The surface covered by this binder lay on a metallo-beta-lactamase domain-containing protein from Magnetospirillum. It brought the first few residues of the target's chain together with short strands and loops from much later in the sequence. The binder was a 63-residue minibinder with two helices.

Target sequence: MLLNLVHLLPDPSGALICPKERLVAIADPCRDGDKPKTIGDVIKQVATVLRQRRPARVVWMGHALPTLVGATGTHKDDLIRLIDTTEWWWISDRTVPADLPGQAGTELKVGGLTLRVGPTSGRLPGEVNAGLSPQASYDGATYPCYVLDGRRLILPAFGPRPDGGCDVMSPPIQSLFRRPFQVLMLAGGRILTRPRPRLDGAKPATSGGGGRRLSLFGETEP

Starting binder: LKEILRIIKRIMKALDRILDRIEDNEDPSEEDDDLAYVIQEILDVLSALYEYFFEKAEEEERQ

Computed backbone of the complex, before any changes:
């Protein structure tokens, strides 16, 4: 996929891979009150991605995992061992426990990318967001997904966990995109593309409420 | 192969500028919406072509 003309790879885990920058970005899947086994499973999956991708830099987008590890001490040594193998960034609007290694910030700019949890106005190209846990429905099932339009990318929550995420057709997702967006669904070890939503799906004032025939290209599917 | 990648990016950049003009229109017509949809479909094809030639360029450097 291309975001602000930067070549990016999706991963079955929901991690974002930037080969040019030797970078992996991960959207924090953790929630308040997550149990030690859940935290351990997340850390193990991070270790798997890092072994496979061997990045120079890791960007952790969110605060829940480091807060849970800092408060409980659970899996802390395993997490520190992973952090110490890379240039590690904690990107969040909240503070990270001081006894965890890595660098902390509210955003990181890398090449043509701006990585941050909270979305901006969306006029700046190459914005990568987390924390919304986008999901899409296909053939009676719901999947975590990447959502992008070439200027903005919203990451899925990392890992195989069921998540009470945000539907891509709901206002919190729709309001972040002025353009038609693409949806890449994570279906086990596969990535499935959902058909691109039309602009008139939001009922623009001039459309009168009906979908237009696509006479220019015949069929409605890409 | 590097020239092909540069050409694809140049075309995508030009199409992105057209989408910006459509987005700046506060009262878009149905024709504007259809044009934005078509341009985005073209960008999706160009993105797929970019990934194809990027993979080929990486393979040549390994050999």
């Amino acid at each position: 996929m291309l975001l602000n003309l930067v070549h990016l790879l999706p991963d079955p885990s929901g991690a974002l891979i930037c080969p040019k920058e030797r970078l992996v970005a991960i959207a924090d899947p953790c929630r308040d009150g997550d149990k030690p086994k859940t935290i351990g499973d997340v850390i193990k999956q991070v270790a798997t991605v890092l072994r496979q991708r061997r990045p120079a830099r890791v960007v952790w987008m969110g605060h829940a995992l480091p807060t849970l590890v800092g408060a409980t001490g659970t899996h802390k040594d395993d997490l520190i061992r992973l952090i110490d193998t890379t240039e590690w960034w904690w990107i969040s609007d909240r503070t990270v426990p001081a006894d965890l290694p890595g660098q902390a910030g509210t955003e990181l700019k890398v090449g043509g990318l701006t990585l941050r949890v909270g979305p901006t106005s969306g006029r700046l190209p190459g914005e990568v967001n987390a924390g919304l846990s986008p999901q899409a429905s296909y053939d009676g099932a719901t999947y975590p997904c990447y959502v992008l339009d070439g200027r903005r990318l919203i990451l899925p929550a990392f890992g195989p966990r069921p998540d009470g995420g945000c539907d891509v057709m709901s206002p919190p997702i729709q309001s972040l995109f002025r353009r038609p967006f693409q949806v890449l669904m994570l279906a086990g070890g596969r990535i499935l593309t959902r058909p691109r939503p039309r602009l008139d799906g939001a009922k623009p004032a001039t459309s009168g409420g009906g979908g237009r025939r696509l006479s220019l290209f015949g069929e409605t599917e890409p | 192969l590097k020239e092909i990648l540069r050409i694809i990016k140049r075309i995508m950049k030009a199409l992105d500028r057209i989408l910006d003009r459509i987005e700046d229109n506060e009262d878009p017509s149905e024709e504007d919406d259809d044009l934005a949809y078509v341009i985005q479909e073209i960008l999706d094809v160009l993105s797929a072509l970019y990934e194809y030639f990027f993979e080929k360029a990486e393979e040549e450097e390994r050999q």

All structures and binding outcomes here were computed, and none was measured. Each variant was built on the best design so far, the incumbent, and compared with it. Substitutions always refer to the binder.

## Variant 1: E51I

The starting design could not be placed on the target with confidence, so Glu51, in helix 2, had no contacts to assign. The E51I variant was predicted to be a stronger binder and became the incumbent.

Ile51 packed against the target's Leu2 and His7. A hydrophobic side chain probably suited this patch better than a carboxylate, which is costly to strip of water.

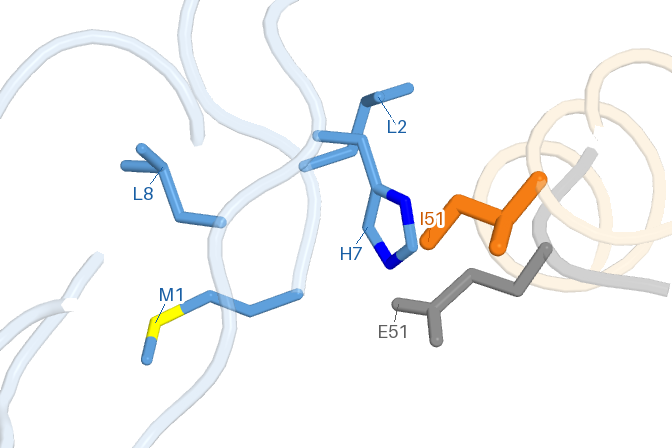
E51I near the target's Met1, Leu2, His7 and Leu8, with the old side chain gray, the new one orange and target residues blue. Here and below, any dashes link polar atoms that lie close in one sampled model; a bond that most other predictions lack is treated as absent in the text.

## Variant 2: E23A

Glu23, in helix 1, lay against the target's Arg178 and Arg179, forming a salt bridge with the latter. Cutting it back to alanine improved predicted binding, and the substitution was kept.

Ala23 still touched Arg178, and the binder repositioned. Its Tyr37 gained hydrogen bonds to the target backbone at Pro197 and Leu199, while its Gln40 lost one to the backbone of Asp149. The small side chain may have allowed a fit worth more than the salt bridge.

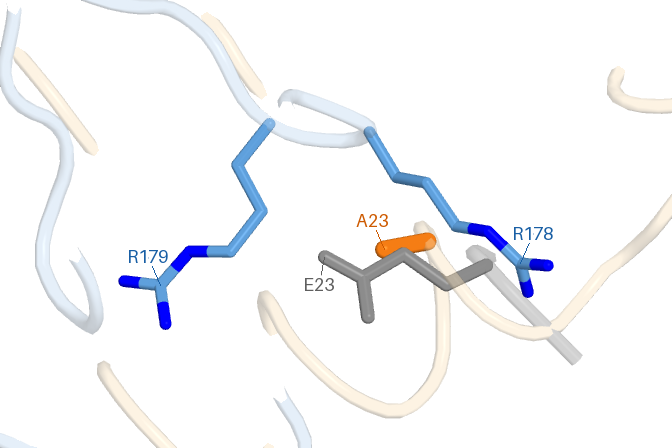
E23A beside the target's Arg178 and Arg179.

## Variant 3: E30K

Glu30, in helix 2, had no consistent contact with the target. Reversing its charge made for a poorer binder in the model, and the incumbent stayed.

Lys30 found no steady partner either, yet the pose moved, and hydrogen bonds from the binder's Tyr37 and Glu55 to the target's Leu199 backbone and His7, respectively, disappeared. Added positive charge may be unwelcome near an arginine-rich surface, but no direct contact explained the result.

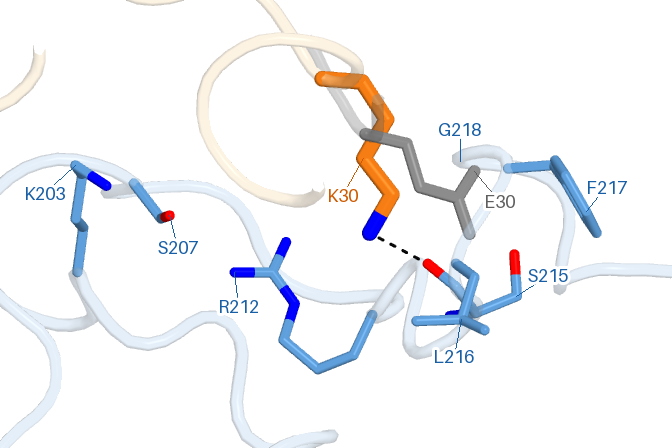
E30K with the target's Lys203, Ser207, Arg212 and Ser215 through Gly218.

## Variant 4: Q40M

Gln40, in helix 2, rested on the target's Pro180 and Arg196. With methionine installed, the binder was predicted to be superior, and this variant took over.

Met40 kept those neighbors and also reached Asp149 and Arg179. As the pose adjusted, the binder's Asp16 gained a backbone hydrogen bond with Arg179, though its Tyr37 lost the bond to Leu199. A long, flexible, nonpolar side chain plausibly fitted well between the proline ring and the hydrocarbon stems of the arginines.

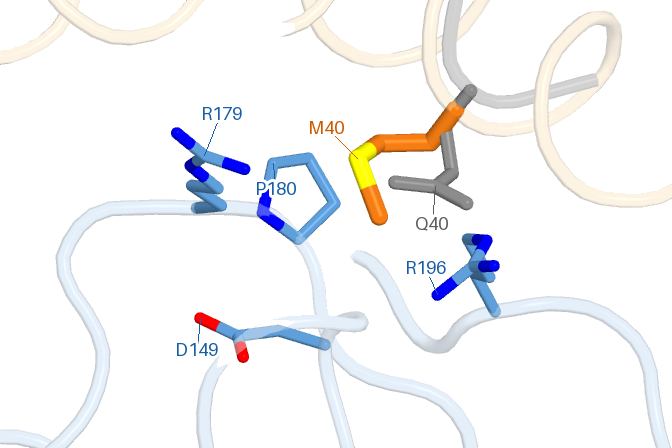
Q40M among the target's Asp149, Arg179, Pro180 and Arg196.

## Variant 5: K9R, D16N, D33R and F54E

In helix 1, Lys9 packed on the target's Leu5, while Asp16 had salt bridges to Arg151 and Arg179 and a backbone hydrogen bond with Arg179. In helix 2, Asp33 grazed the target's Arg198 and Phe54 grazed its Lys20. Together, the four substitutions were a predicted upgrade, and all were carried forward.

Arg9 stayed on Leu5. Asn16 gave up the salt bridges but hydrogen-bonded to Arg179, retaining the backbone bond too. Arg33 had no steady partner, Glu54 brushed Leu5 and Lys20, and the binder's Tyr37 recovered its bond to Leu199. No single substitution could be credited with the gain.

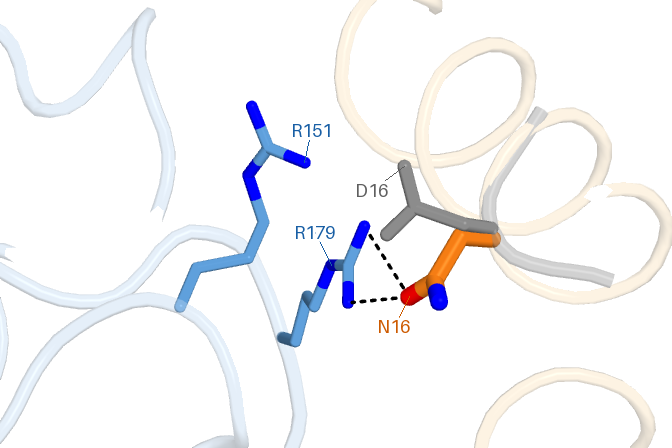
D16N beside the target's Arg151 and Arg179.

## Variant 6: E58D

Glu58, late in helix 2, only skimmed the target's Lys20. The shorter aspartate gave an about equally effective binder by prediction and was not adopted.

Asp58 did form a salt bridge with Lys20. Such pairs at the rim of an interface compete with water, which may be why it added so little.

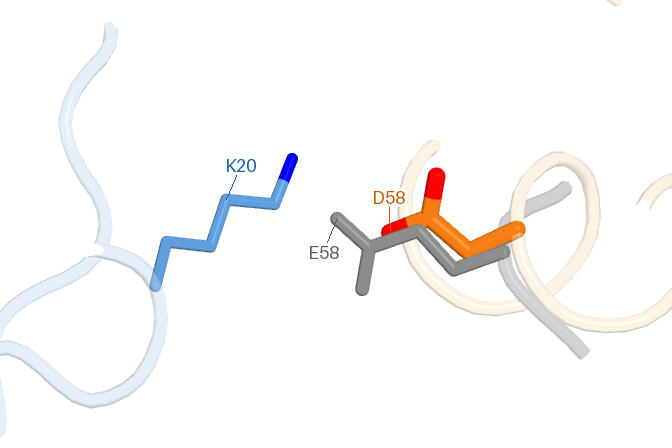
E58D beside the target's Lys20.

## Variant 7: M40L

Met40 spanned the target's Asp149, Arg179, Pro180 and Arg196. Leucine in its place sharply reduced predicted binding, so methionine stayed.

Leu40 reached only Pro180 and Arg196. The pose shifted, separating the binder's Ala36 from Pro180 and moving its Tyr37 off Arg196 and onto Leu199. Hydrophobicity alone was apparently insufficient: the shorter, branched leucine seemed unable to fill the same space.

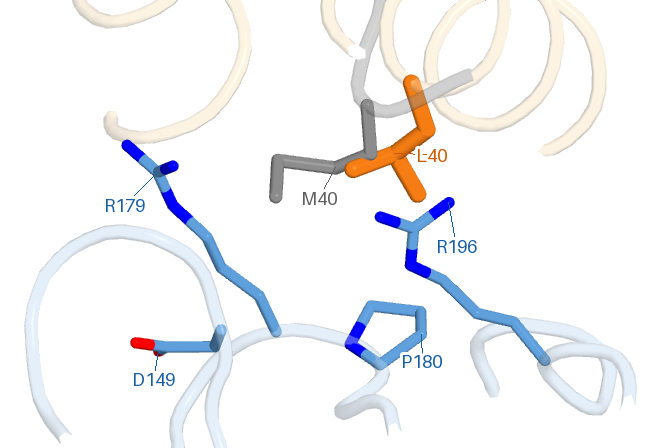
M40L among the target's Asp149, Arg179, Pro180 and Arg196.

## Variant 8: M12I

Met12, in helix 1, packed against the target's Leu2. Isoleucine made the binder roughly equivalent to the incumbent in the model, and Met12 was retained.

Ile12 leaned on Leu5 instead. The binder's Tyr37 gained packing on Leu199 and a hydrogen bond to the Arg198 backbone, while its Met40 lost touch with Arg179. Trading one leucine neighbor for another probably served either nonpolar side chain about as well.

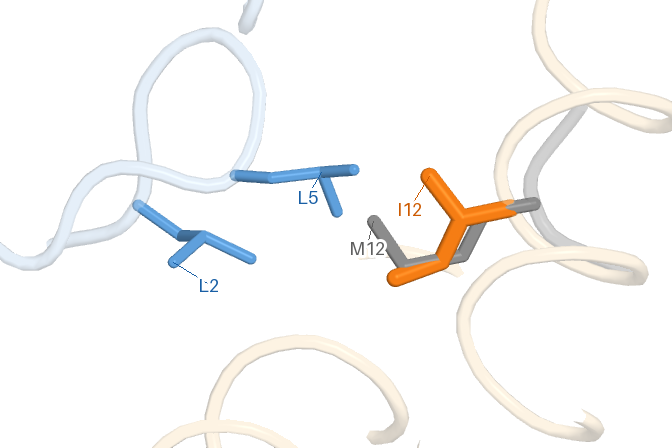
M12I near the target's Leu2 and Leu5.

## Variant 9: A23V

Ala23 sat against the target's Arg178. With valine installed, the binder was predicted to be inferior, and alanine remained.

Val23 touched both Arg178 and Arg179, and the binder's Arg33 picked up Leu199, but its Ala36 came off Pro180. Glutamate had also reached both arginines and also fared worse than alanine, suggesting that bulk here hindered seating elsewhere. Valine is less comfortable in a helix, too.

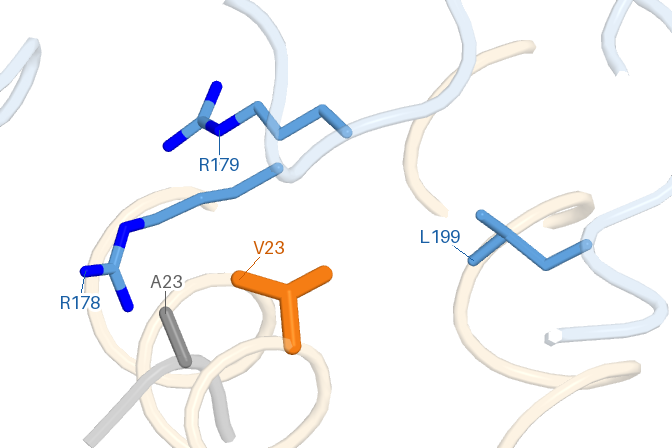
A23V with the target's Arg178, Arg179 and Leu199.

## Variant 10: M40E

This variant put glutamate where Met40 nestled among the target's Asp149, Arg179, Pro180 and Arg196. It was a major downgrade to predicted binding and was discarded.

No reliable pose emerged. Despite the nearby arginines, a carboxylate here would probably have been partly buried and close to the like-charged Asp149.

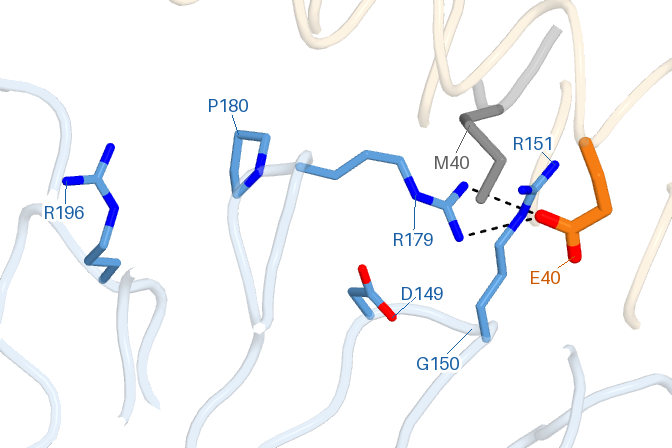
M40E with the target's Asp149, Gly150, Arg151, Arg179, Pro180 and Arg196.

## Variant 11: D44Q

Asp44, in helix 2, formed a salt bridge with the target's Arg196. The glutamine variant was modelled as a weaker binder, leaving the incumbent in place.

Gln44 hydrogen-bonded to Gln182 and Arg196, while the binder's Met40 slipped off Arg179. Neutral hydrogen bonds apparently did not make up for the charge pair.

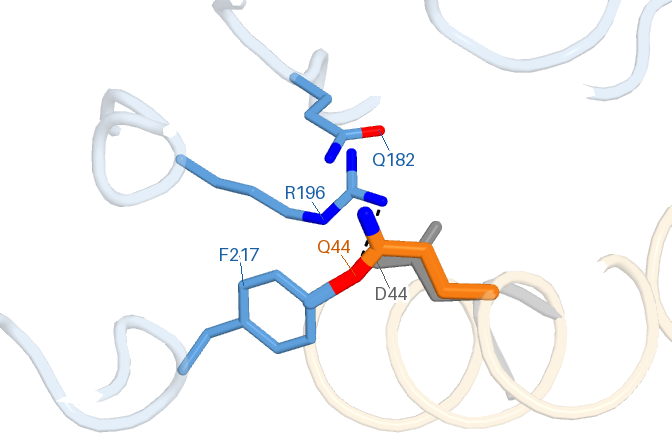
D44Q with the target's Gln182, Arg196 and Phe217.

## Variant 12: D24N

Asp24, in helix 1, paired with the target's Arg178 through a salt bridge. Changing it to asparagine greatly reduced predicted binding, and the variant was dropped.

Asn24 held no steady contact, the binder shifted, and its Met40 lost Arg179. Because asparagine is nearly the same size as aspartate, the missing charge was the likeliest cause.

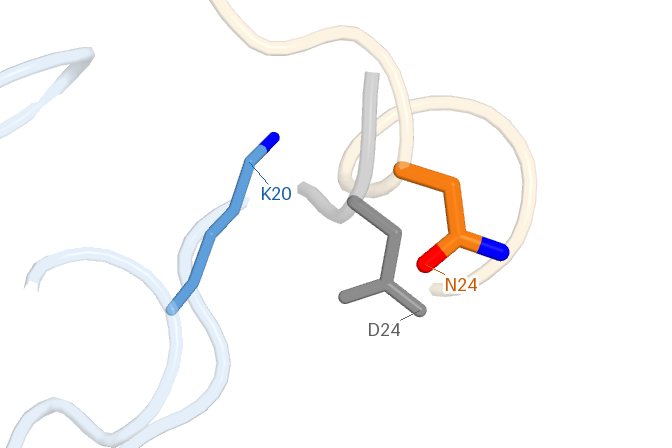
D24N with the target's Lys20, showing the old binder laid onto the new pose.

## Variant 13: Y37S

Tyr37, in helix 2, packed on the target's Pro180, Arg196, Pro197 and Arg198 and hydrogen-bonded to the backbone of Pro197 and Leu199. Serine made it a poorer binder by prediction, so tyrosine stayed.

Ser37 merely brushed Arg198 and Leu199. The binder's Arg33 gained contact with Leu199, but its Ala36 left Pro180. Serine kept a hydroxyl but presumably lacked both the reach to use it and a ring to cover the loop.

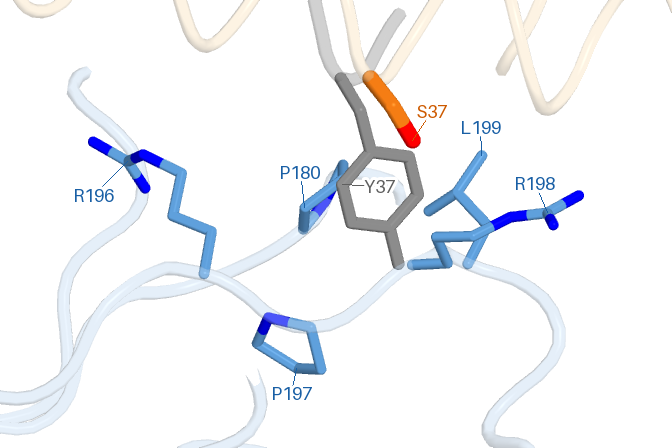
Y37S with the target's Pro180 and Arg196 through Leu199.

## Variant 14: D44P

Here proline replaced Asp44, the partner of the target's Arg196. The resulting binder was predicted to be far inferior and was set aside.

Pro44 hardly touched Gln182, and the pose moved. The binder's Asp34 lost its salt bridge to Arg198, Ala36 left Pro180, and Tyr37 left Arg196. Like glutamine, proline removed the charge, but it also lacks a backbone NH and probably distorted helix 2.

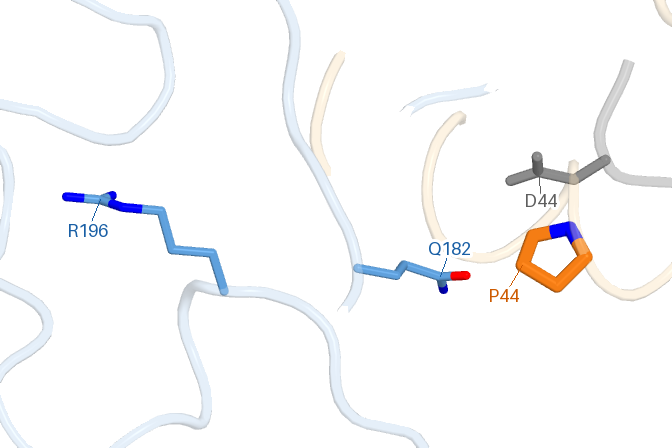
D44P near the target's Gln182 and Arg196.

## Variant 15: R9I, N16F, L19F and E58H

The binder's Arg9 packed on the target's Leu5, Asn16 hydrogen-bonded to Arg179, Leu19 packed on that same arginine, and Glu58 skimmed Lys20. The combination was a steep downgrade in the model and was not kept.

The binder could no longer be placed confidently. The phenylalanines may have crowded Arg179 while removing a polar partner, though no substitution was tested alone.

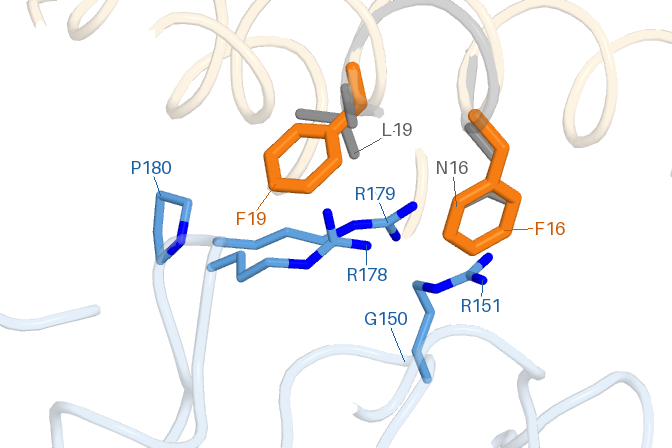
L19F and N16F, laid onto the incumbent's pose, with the target's Gly150, Arg151 and Arg178 through Pro180.

## Variant 16: N16Y, D20Y, Y37I and M40Y

The binder's Asn16 and Asp20 held the target's Arg179 by hydrogen bonding and a salt bridge, respectively. Tyr37 and Met40 covered Pro180, Arg196 and their neighbors. This variant was predicted to be a much weaker binder, and the incumbent stood.

It had no dependable pose. Lost polar contacts and bulky new rings were both plausible causes, and their effects could not be separated.

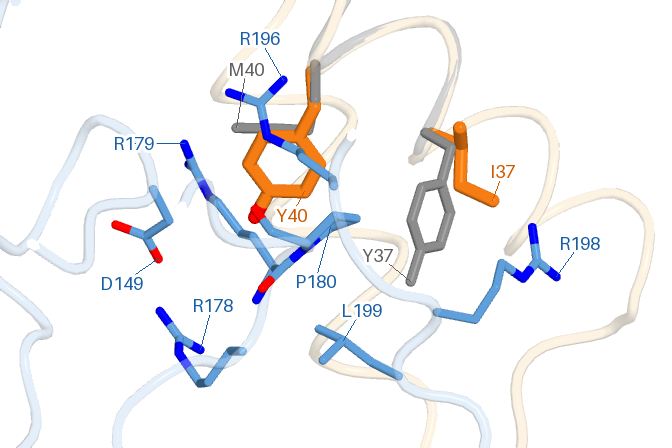
M40Y and Y37I, laid onto the incumbent's pose, with the target's Asp149, Arg178 through Pro180, Arg196, Arg198 and Leu199.

## Variant 17: D44E, S47W, I51W and E58Q

Along helix 2, Asp44 paired with the target's Arg196, Ser47 packed on Leu2, Ile51 packed on Leu2 and His7, and Glu58 grazed Lys20. These substitutions together cut predicted binding severely and were rejected.

Again the pose was uncertain. Tryptophans a helical turn apart may have been too large for the patch around Leu2, but the other changes could also have contributed.

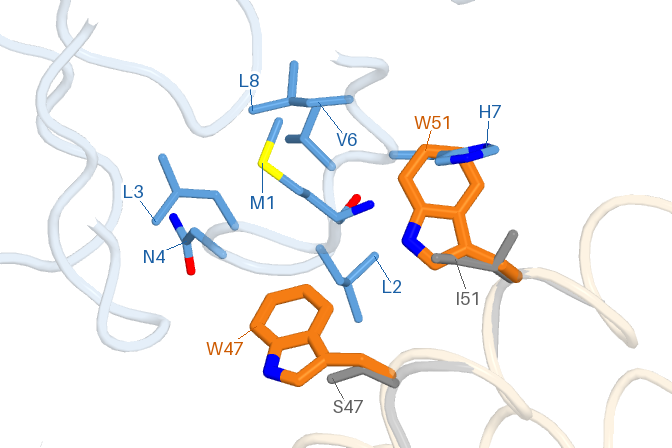
I51W and S47W, laid onto the incumbent's pose, with the target's Met1 through Asn4 and Val6 through Leu8.

## What the target wanted

The best design was variant 5, carrying K9R, D16N, E23A, D33R, Q40M, E51I and F54E. It had a confidently modelled interface and was predicted to bind far better than the start.

Final binder: LKEILRIIRRIMKALNRILDRIADNEDPSEEDRDLAYVIMEILDVLSALYIYFEEKAEEEERQ

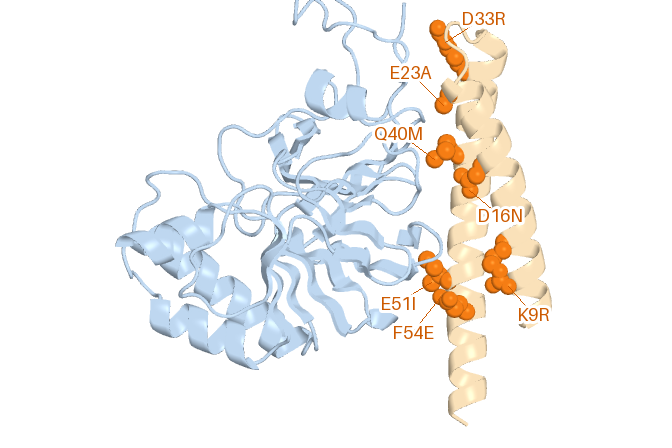
The final complex, with the target pale blue, the binder pale orange and side chains that differ from the start as orange spheres.

The predictions favored a packed center around the target's Pro180 and Arg196. The binder's Met40 supplied long, flexible, nonpolar packing, and Tyr37 supplied a ring and hydrogen bonds to the loop backbone, with Ala36 alongside. At the target's N-terminal patch, they favored isoleucine over glutamate at binder position 51, while position 12 accepted methionine or isoleucine. The binder's Arg9, Ser47 and Tyr50 also packed there.

Around that center, the predictions favored acids facing arginines: the binder's Asp24 against Arg178 and its Asp44 against Arg196. Asp20 and Asp34 paired with Arg179 and Arg198, though neither was tested alone. Not every salt bridge paid, since position 23 did best with a small alanine and a bridge to the target's Lys20 made little difference.

The changes to avoid, by these predictions, were leucine or glutamate at position 40, serine at 37, loss of charge at 24 or 44, proline within helix 2, lysine at 30, and several new aromatic side chains in the interface at once.